# Fitting a nanobody to the strand edge of a DUF961 protein

An exposed β-strand poses an awkward chemical problem. Its backbone can hydrogen-bond to a binder, but water already offers it the same bonds. At this site on a DUF961 domain-containing protein, the strands also mix charged side chains with greasy ones, so a binder has to accommodate both at close quarters.

The target sequence is: MELKFVVPDMAETFGKLSYAGEGEILTEGYGRNTTVIGRSYHLYSSKQRADDIEVVVAAEAGEKDFDQDQPLKAVNPHLVAKGYEIENRGFTDYVLYVDDLVKE

The starting nanobody is: EVQLVESGGGLVQAGGSLRLFCAASGFTFSDYNMSWLRQAPGKRREWVALILAGGSTYYADSVKDRFTISRDNAKNTVSLQMNSLKPEDTAIYFCARNSPGGIFFVARDADYWGQGTQVTVSS

Computed backbone of the complex, before any changes:
């Protein structure tokens, strides 16, 4: 197993987080060996100037159902690299991956 | 040529049901994960339901327990049974094929989708 992740300082980077809405499913694998590895959610951040941020919750934590603007805490957050290709050039996005989102 | 052709949309009263169908061709259907996406006016396209090549199914929270995705590998079709329809379900519904491998988001990384079929739910 290769551990390639960055553990962000959530308070310094994002401040307080609150629920903004549902995202979508993230999968991994090929064909019949495809599995769901997480489900994303949109959050508001008190320190980020962007409209919202997107966080992927590990599939093991189950589905989350929060009211709009519910204050949340991220459990064990880390950044994961996700590669993609545009016009035969490789690029890397970073995904904020967490073990869980819980009410604060 | 990959083709996905949706059908079964229409106008229905709130509380009603519709069944959507998607005919697939031009690829080995049984090897691919398939999904339904939808797009309401002025909103981004969102995922609705996913069926993996292995048969497991997953749903957006807003449609869970009301919608059922299924597939028929012998007929190369995907279906979406929609029950207890609400006005907020009004959208164009798209059948989509997901990328065959790697790490992919269901909606934003779908590699093909059809022209869509309109579903309109009146109150």
């Amino acid at each position: 197993m290769e551990l390639k992740f960055v553990v962000p300082d959530m308070a310094e980077t994002f401040g307080k987080l609150s629920y903004a809405g549902e995202g979508e499913i993230l999968t991994e694998g090929y064909g019949r060996n495809t599995t769901v590895i997480g489900r994303s959610y949109h959050l508001y951040s008190s320190k980020q100037r962007a409209d919202d941020i997107e966080v992927v919750v590990a599939a093991e934590a189950g589905e989350k159902d929060f009211d709009q603007d519910q204050p949340l805490k991220a459990v064990n957050p880390h950044l994961v690299a996700k590669g993609y290709e545009i016009e035969n050039r490789g690029f890397t996005d970073y995904v904020l991956y967490v073990d869980d989102l819980v009410k604060e | 040529e990959v083709q996905l052709v949706e059908s079964g949309g229409g106008l229905v009263q709130a509380g009603g049901s519709l069944r959507l169908f998607c005919a697939a061709s031009g690829f080995t259907f049984s090897d691919y994960n398939m999904s339904w996406l939808r797009q309401a006016p002025g909103k981004r396209r969102e995922w609705v339901a996913l069926i993996l090549a292995g048969g497991s199914t997953y749903y957006a929270d807003s449609v869970k327990d009301r919608f059922t995705i299924s597939r028929d590998n012998a007929k190369n079709t995907v279906s979406l049974q929609m029950n207890s329809l609400k006005p907020e379900d009004t959208a164009i519904y798209f059948c989509a094929r997901n990328s065959p491998g790697g790490i992919f988001f269901v909606a934003r990384d779908a590699d093909y989708w059809g022209q869509g079929t309109q579903v309109t739910v009146s109150s």

All structures and outcomes here are computed rather than measured, so each verdict on binding is a prediction from a modelled interface. Residues are numbered sequentially along each chain, without an antibody scheme. Each mutant is built from and compared with the parent sequence, meaning the best design so far.

## CDR3 along the target strand

The first mutant, F105I, replaces a CDR3 ring that rests against the target's E24, L26, V56 and K82. It is predicted to bind far more loosely than the parent sequence. No reliable complex emerges, which suggests that a shorter, branched side chain cannot fill in for the ring.

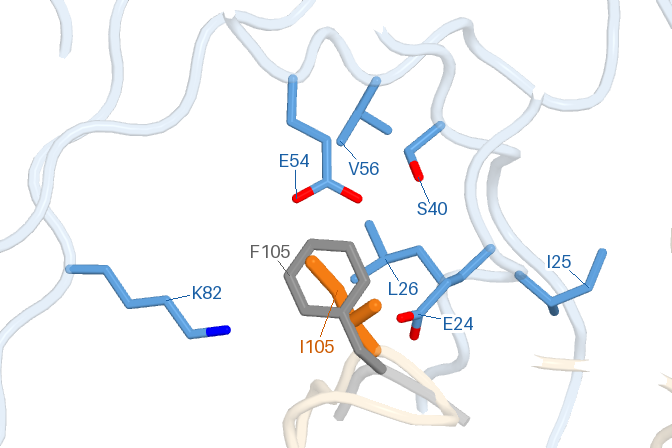
F105I is shown with the old side chain in gray, the new one in orange, and target residues including E24, L26, V56 and K82 in blue. Throughout, dashed lines are the polar contacts of just the one model drawn; the text counts only contacts that most of the models share.

F104K/V106A changes residues that hydrogen-bond through their backbones: F104 to target T27, and V106 to target E24 and I25, with its side chain also touching I25. The modelled interaction gains strength, and this becomes the parent sequence. The backbone bonds survive, although position 106 stops packing against I25. Elsewhere, binder S62 bonds to target E22 and binder A53 meets target G31. Lysine may suit a position where the ring had no packing partner, but neither substitution is tested alone.

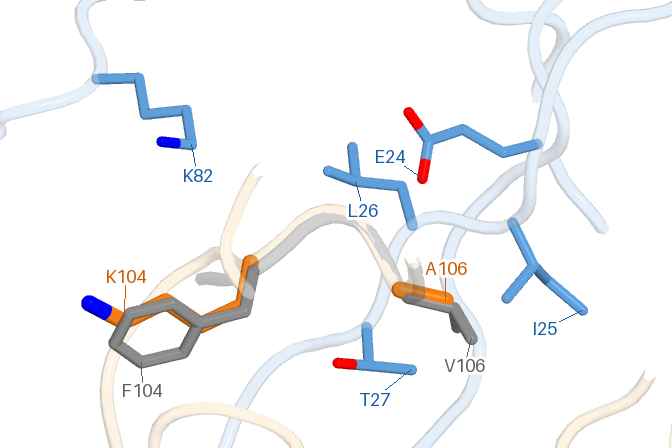
F104K/V106A is shown beside target E24, I25, L26 and T27.

I103M alters a side chain lying against target L26, E28 and I37. If tested, it should come out ahead of the parent sequence, and it is carried forward. Methionine keeps L26 and I37 and trades E28 for target K82. Its longer, unbranched chain probably fits better between the hydrophobic residues and the lysine's hydrocarbon stem.

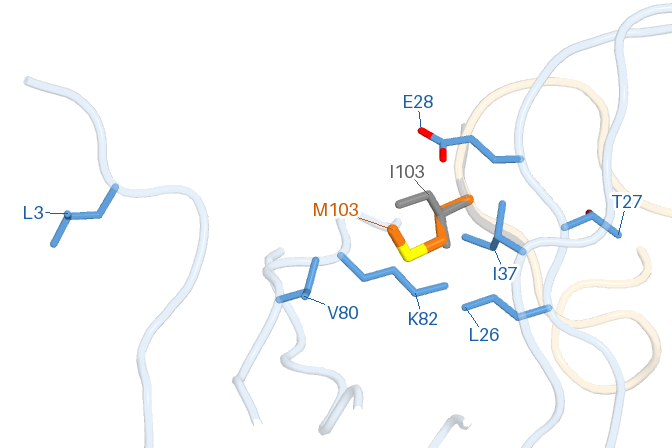
I103M is shown among target L26, E28, I37 and K82.

In A53W/K104R/A107K, the original A53 touches target G31 and R32, while the backbones of K104 and A107 bond to target T27 and E24. Against the parent sequence, the prediction is worse. W53 adds a hydrogen bond to G31 and K107 leans on E24, but R104 sits near the target's positive K82. Binder N33 also loses target T34, and binder R108 loses its salt bridge to E24. Repulsion and displaced contacts may outweigh the gains.

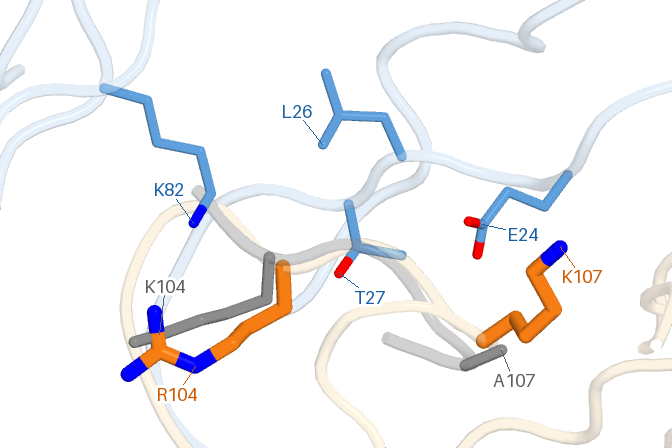
K104R and A107K are shown with target E24, L26, T27 and K82.

## The flanks of CDR3

D109W removes an aspartate that forms a salt bridge with target K82. Predicted binding drops sharply. The tryptophan only grazes target D93, and binder F105 loses contact with target K82 and V95. The salt bridge may do double duty, pairing charges while holding the lysine against the ring.

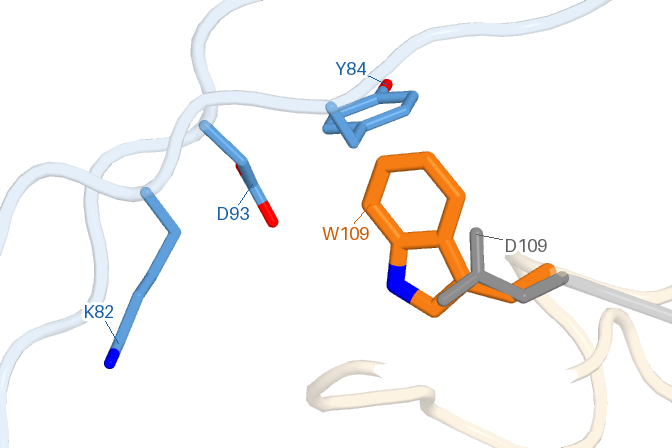
D109W is shown near target K82, Y84 and D93.

P100F replaces a proline that rests on target Y30. This is probably a neutral change, according to the model, and the parent sequence stays. Phenylalanine touches the same tyrosine, so its extra surface apparently adds little.

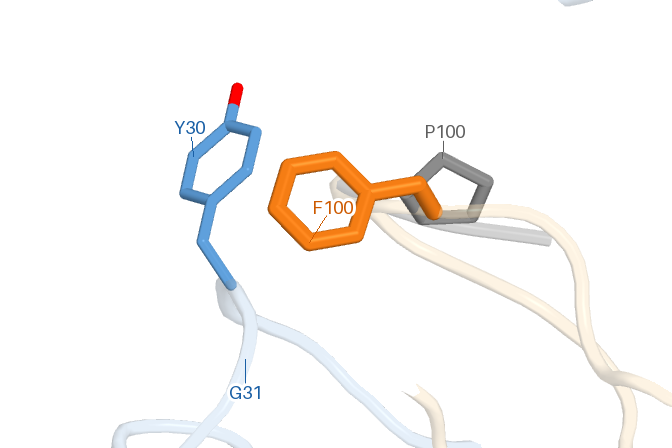
P100F is shown beside target Y30 and G31.

## The paired strand and the neighbouring loop

M103E/A106Q changes the methionine touching target L26, I37 and K82, along with the alanine whose backbone bonds to target E24 and I25. The mutant is expected to bind much more loosely, and the model cannot place it with confidence. A carboxylate against leucine and isoleucine is plausibly costly, because it sheds water for little return, though the larger glutamine could also contribute.

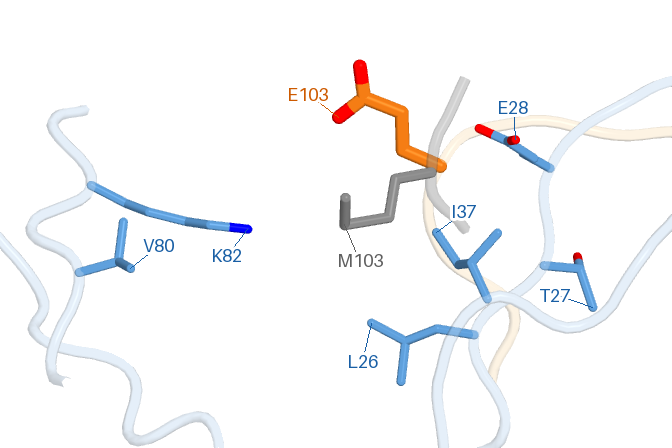
M103E is shown among target L26, E28, I37 and K82.

D31S/F105Y/A106P spans CDR1 and CDR3. Binder D31 only brushes target G31 and R32, F105 sits against target E24, L26, V56, K82 and V95, and A106 pairs with the strand. The computed interaction loses a great deal of strength, with no dependable bound arrangement. Proline lacks the backbone NH used in strand pairing, and tyrosine brings a hydroxyl into a partly greasy site. Either could explain the loss.

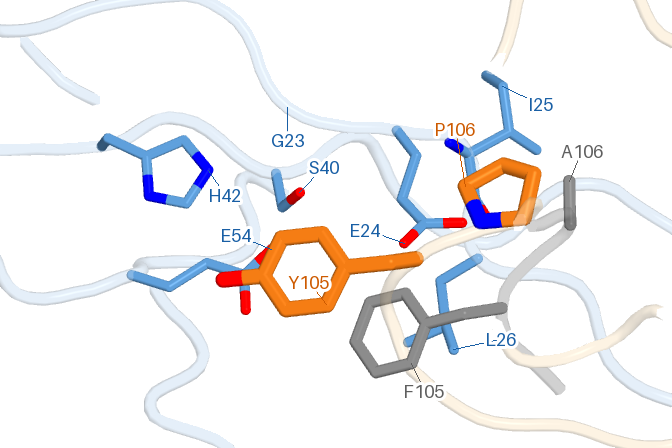
F105Y and A106P are laid onto the earlier design's pose near target E24, I25, L26 and E54.

G101R/A106I alters a glycine whose backbone bonds to target G29 and the alanine bonded to target E24 and I25. In a test, it should fall far behind the parent sequence. R101 touches target Y30 and I106 touches I25, but the backbone bonds to G29 and I25 disappear. Binder Y59 and S62 also lose their bonds to target R39 and E22. Despite some new packing elsewhere, the added bulk seems to pry the backbones apart.

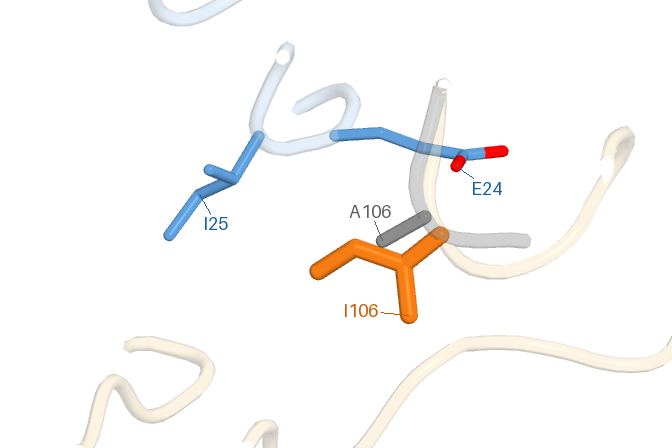
A106I is shown next to target E24 and I25.

D31W changes only the CDR1 aspartate that skims target G31 and R32. The prediction is far worse than for the parent sequence, and no trustworthy complex forms. Such light original contacts do not explain this, although there may be no room for tryptophan.

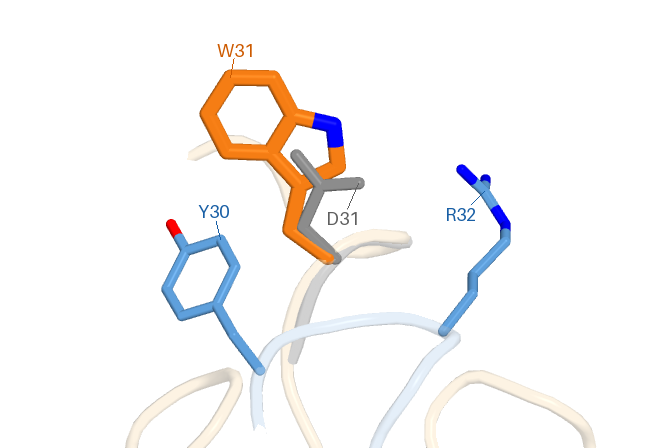
D31W is laid onto the earlier design's pose beside target Y30 and R32.

In A53N/Y59Q/P100I, the alanine touches target G31 and R32, the tyrosine's backbone bonds to target R39, and the proline meets target Y30. Computed binding falls steeply. Without a credible structure to inspect, the cause cannot be assigned to any one substitution.

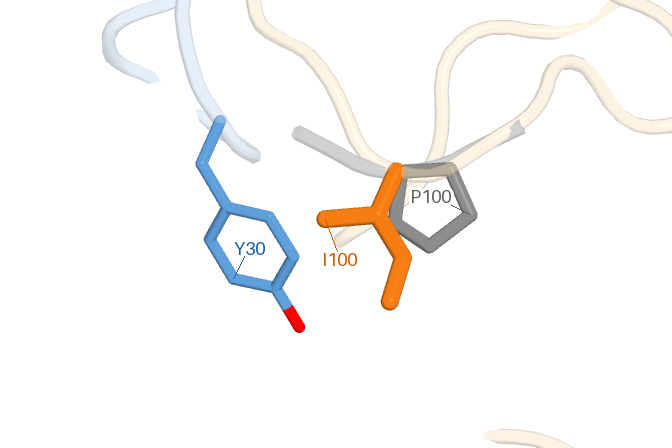
P100I is laid onto the earlier design's pose next to target Y30.

## The surface around target L26 and K82

M103I/F105L changes two residues that both touch target L26 and K82, with the ring also reaching target E24, V56 and V95. The model marks this as probably a much worse binder. I103 trades K82 for target E28, while L105 retains only E24 and L26. Binder R108 swaps its salt bridge with E24 for one with target D93, and binder R44 meets target H42. The interface appears to shift as its central packing thins.

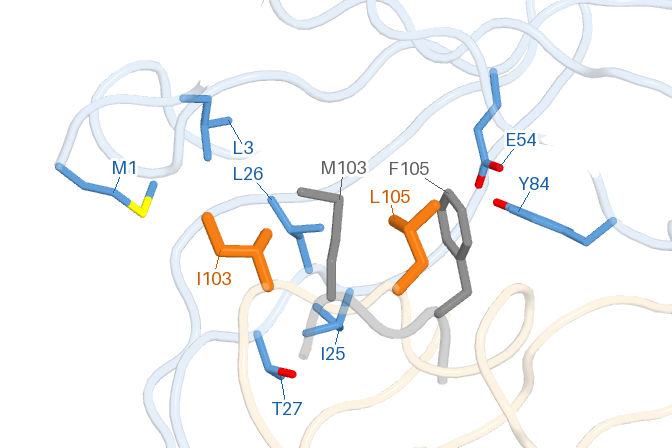
M103I/F105L is shown with target residues including I25, L26, T27 and E54.

M103I/K104Y replaces the methionine on target L26, I37 and K82 and the lysine whose backbone bonds to target T27. It is predicted to bind more loosely than the parent sequence. Y104 keeps the T27 bonds, I103 exchanges I37 for target E28, and binder S62 loses its backbone bond to target E22. The pair resembles the starting isoleucine and phenylalanine, so it may undo part of the earlier gains.

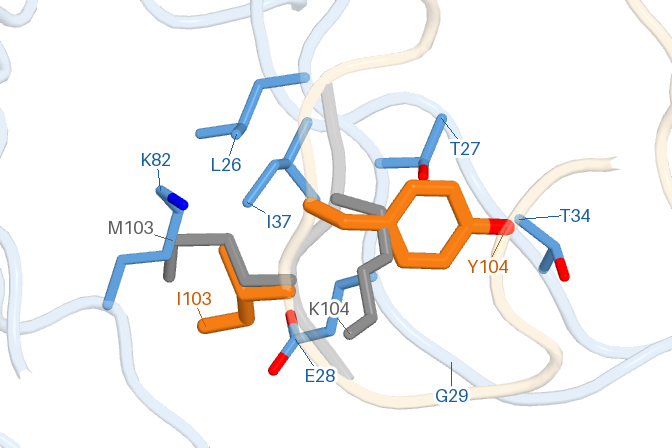
M103I/K104Y is shown near target L26, T27, E28, I37 and K82.

In G102S/R108Y/D109Y, the glycine pairs with the backbone of target G29, R108 forms salt bridges with target E24 and E54, and D109 pairs with target K82. The modelled interaction weakens greatly, leaving no convincing placement. Neutral tyrosines cannot replace those charge pairs, which is a likely cause, though serine might also restrict the loop.

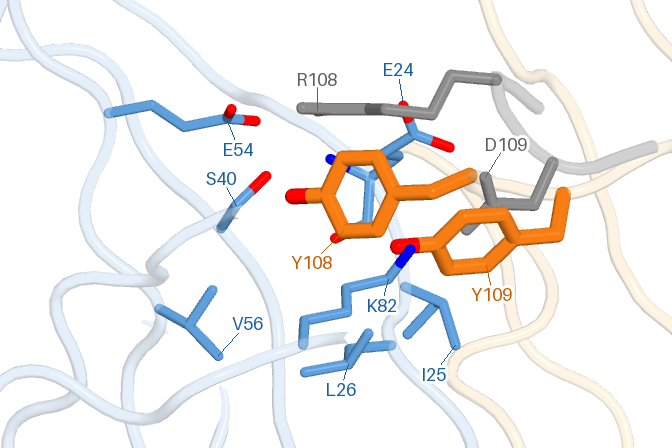
R108Y and D109Y are laid onto the earlier design's pose near target E24, E54 and K82.

N33Q/P100N/F105K changes an asparagine hydrogen-bonded to target T34, the proline on target Y30, and the ring against target L26, V56 and K82. If tested, it should trail the parent sequence by a wide margin. The model finds no reliable binding mode. A positive charge among hydrophobic residues and beside K82 is the natural suspect, but it is not isolated here.

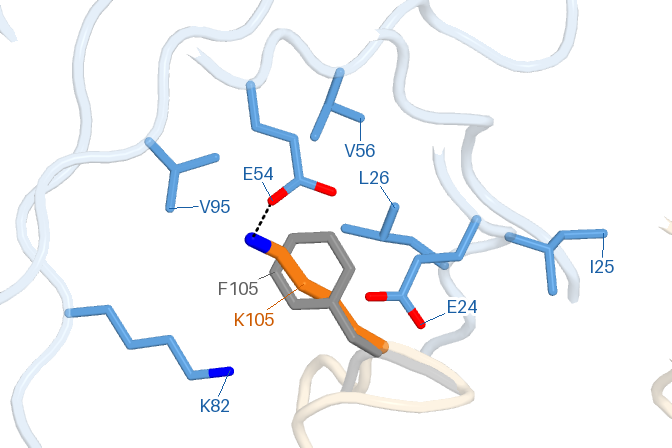
F105K is shown among target E24, L26, V56, K82 and V95.

## CDR2 and CDR3 across the site

Y59T/P100L/A107G alters the proline on target Y30 and two residues that bond through their backbones, Y59 to target R39 and A107 to target E24. Against the parent sequence, the prediction is better, and all three substitutions are carried forward. T59 and G107 preserve the backbone bonds, L100 makes only glancing contact with Y30, and binder A106 now rests against target I25. Glycine may let the loop settle closer, but the contacts single out no substitution.

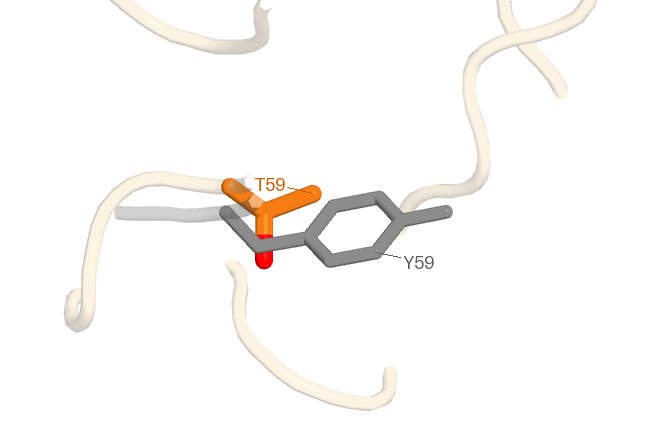
Y59T is shown with no target residue close enough to be drawn.

L52K/Y58R replaces a CDR2 leucine touching target T34 and a tyrosine covering target I25 and V36. Expected binding drops steeply, and no well-defined complex results. Long, charged side chains are probably poor partners for this largely nonpolar patch.

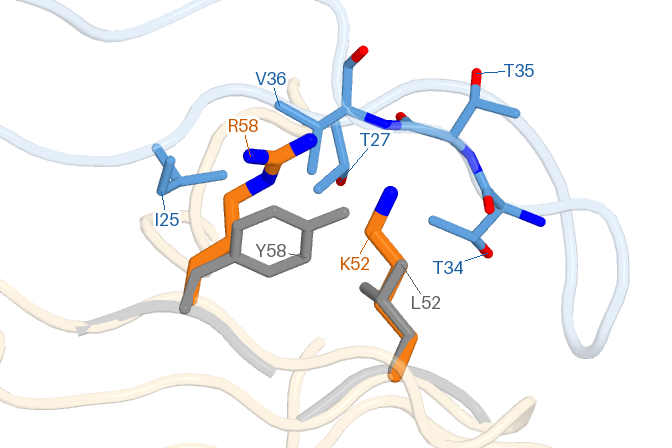
L52K/Y58R is laid onto the earlier design's pose near target I25, T34 and V36.

F105L, now on its own, replaces the ring contacting target E24, L26, V56, K82 and V95. By the model's estimate, this is probably a worse binder. Leucine keeps E24, L26 and K82 but misses both valines, and binder R108 loses its salt bridge to E24. Hydrophobicity alone seems insufficient without the ring's reach and flat shape.

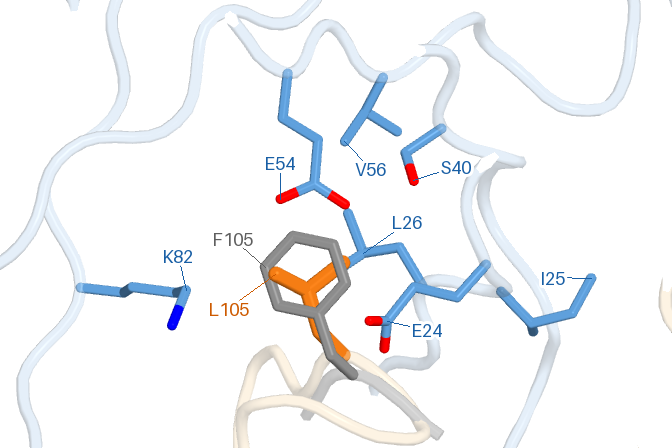
F105L is shown among target E24, L26, V56 and K82.

## What this target wants from a binder

The best design carries Y59T/P100L/I103M/F104K/V106A/A107G. Its modelled interface is confident, and it is predicted to bind far better than the starting nanobody.

Its sequence is: EVQLVESGGGLVQAGGSLRLFCAASGFTFSDYNMSWLRQAPGKRREWVALILAGGSTYTADSVKDRFTISRDNAKNTVSLQMNSLKPEDTAIYFCARNSLGGMKFAGRDADYWGQGTQVTVSS

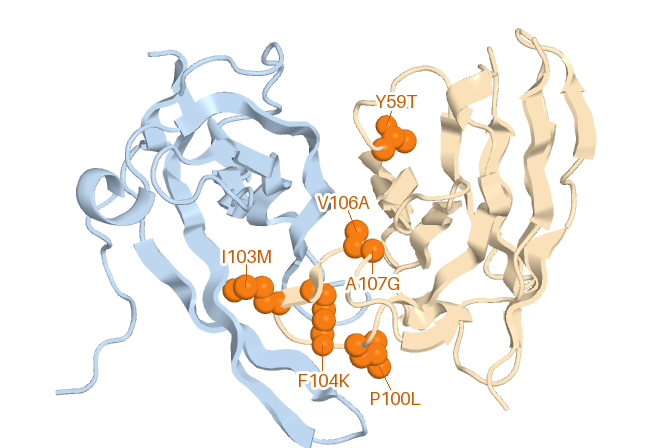
The whole final complex is shown with the target in pale blue, the binder in pale orange, and side chains that differ from the start as orange spheres.

The predictions favor a CDR3 whose backbone follows the target from E24 to G29, bonding through binder positions 102, 104 and 106 to 108. The best version has small residues at 102, 106 and 107 and lysine at 104, although these preferences come from combined substitutions.

The clearest side-chain preferences are phenylalanine at 105 to reach target V56 and V95, methionine at 103 across target L26, I37 and K82, and aspartate at 109 to pair with K82. With less direct evidence, the predictions also favor keeping binder R108 against target E24 and E54, and binder L52 and Y58 over target T34, I25 and V36. Binder position 100 can accept proline, phenylalanine or leucine.

On the binder, the predictions argue against charges at packing positions 52, 58, 103 and 105, aliphatic replacements for F105, proline or bulk at 106, and tryptophan at 31 or 109. Added packing does not appear to pay when it comes at the cost of backbone hydrogen bonds or salt bridges.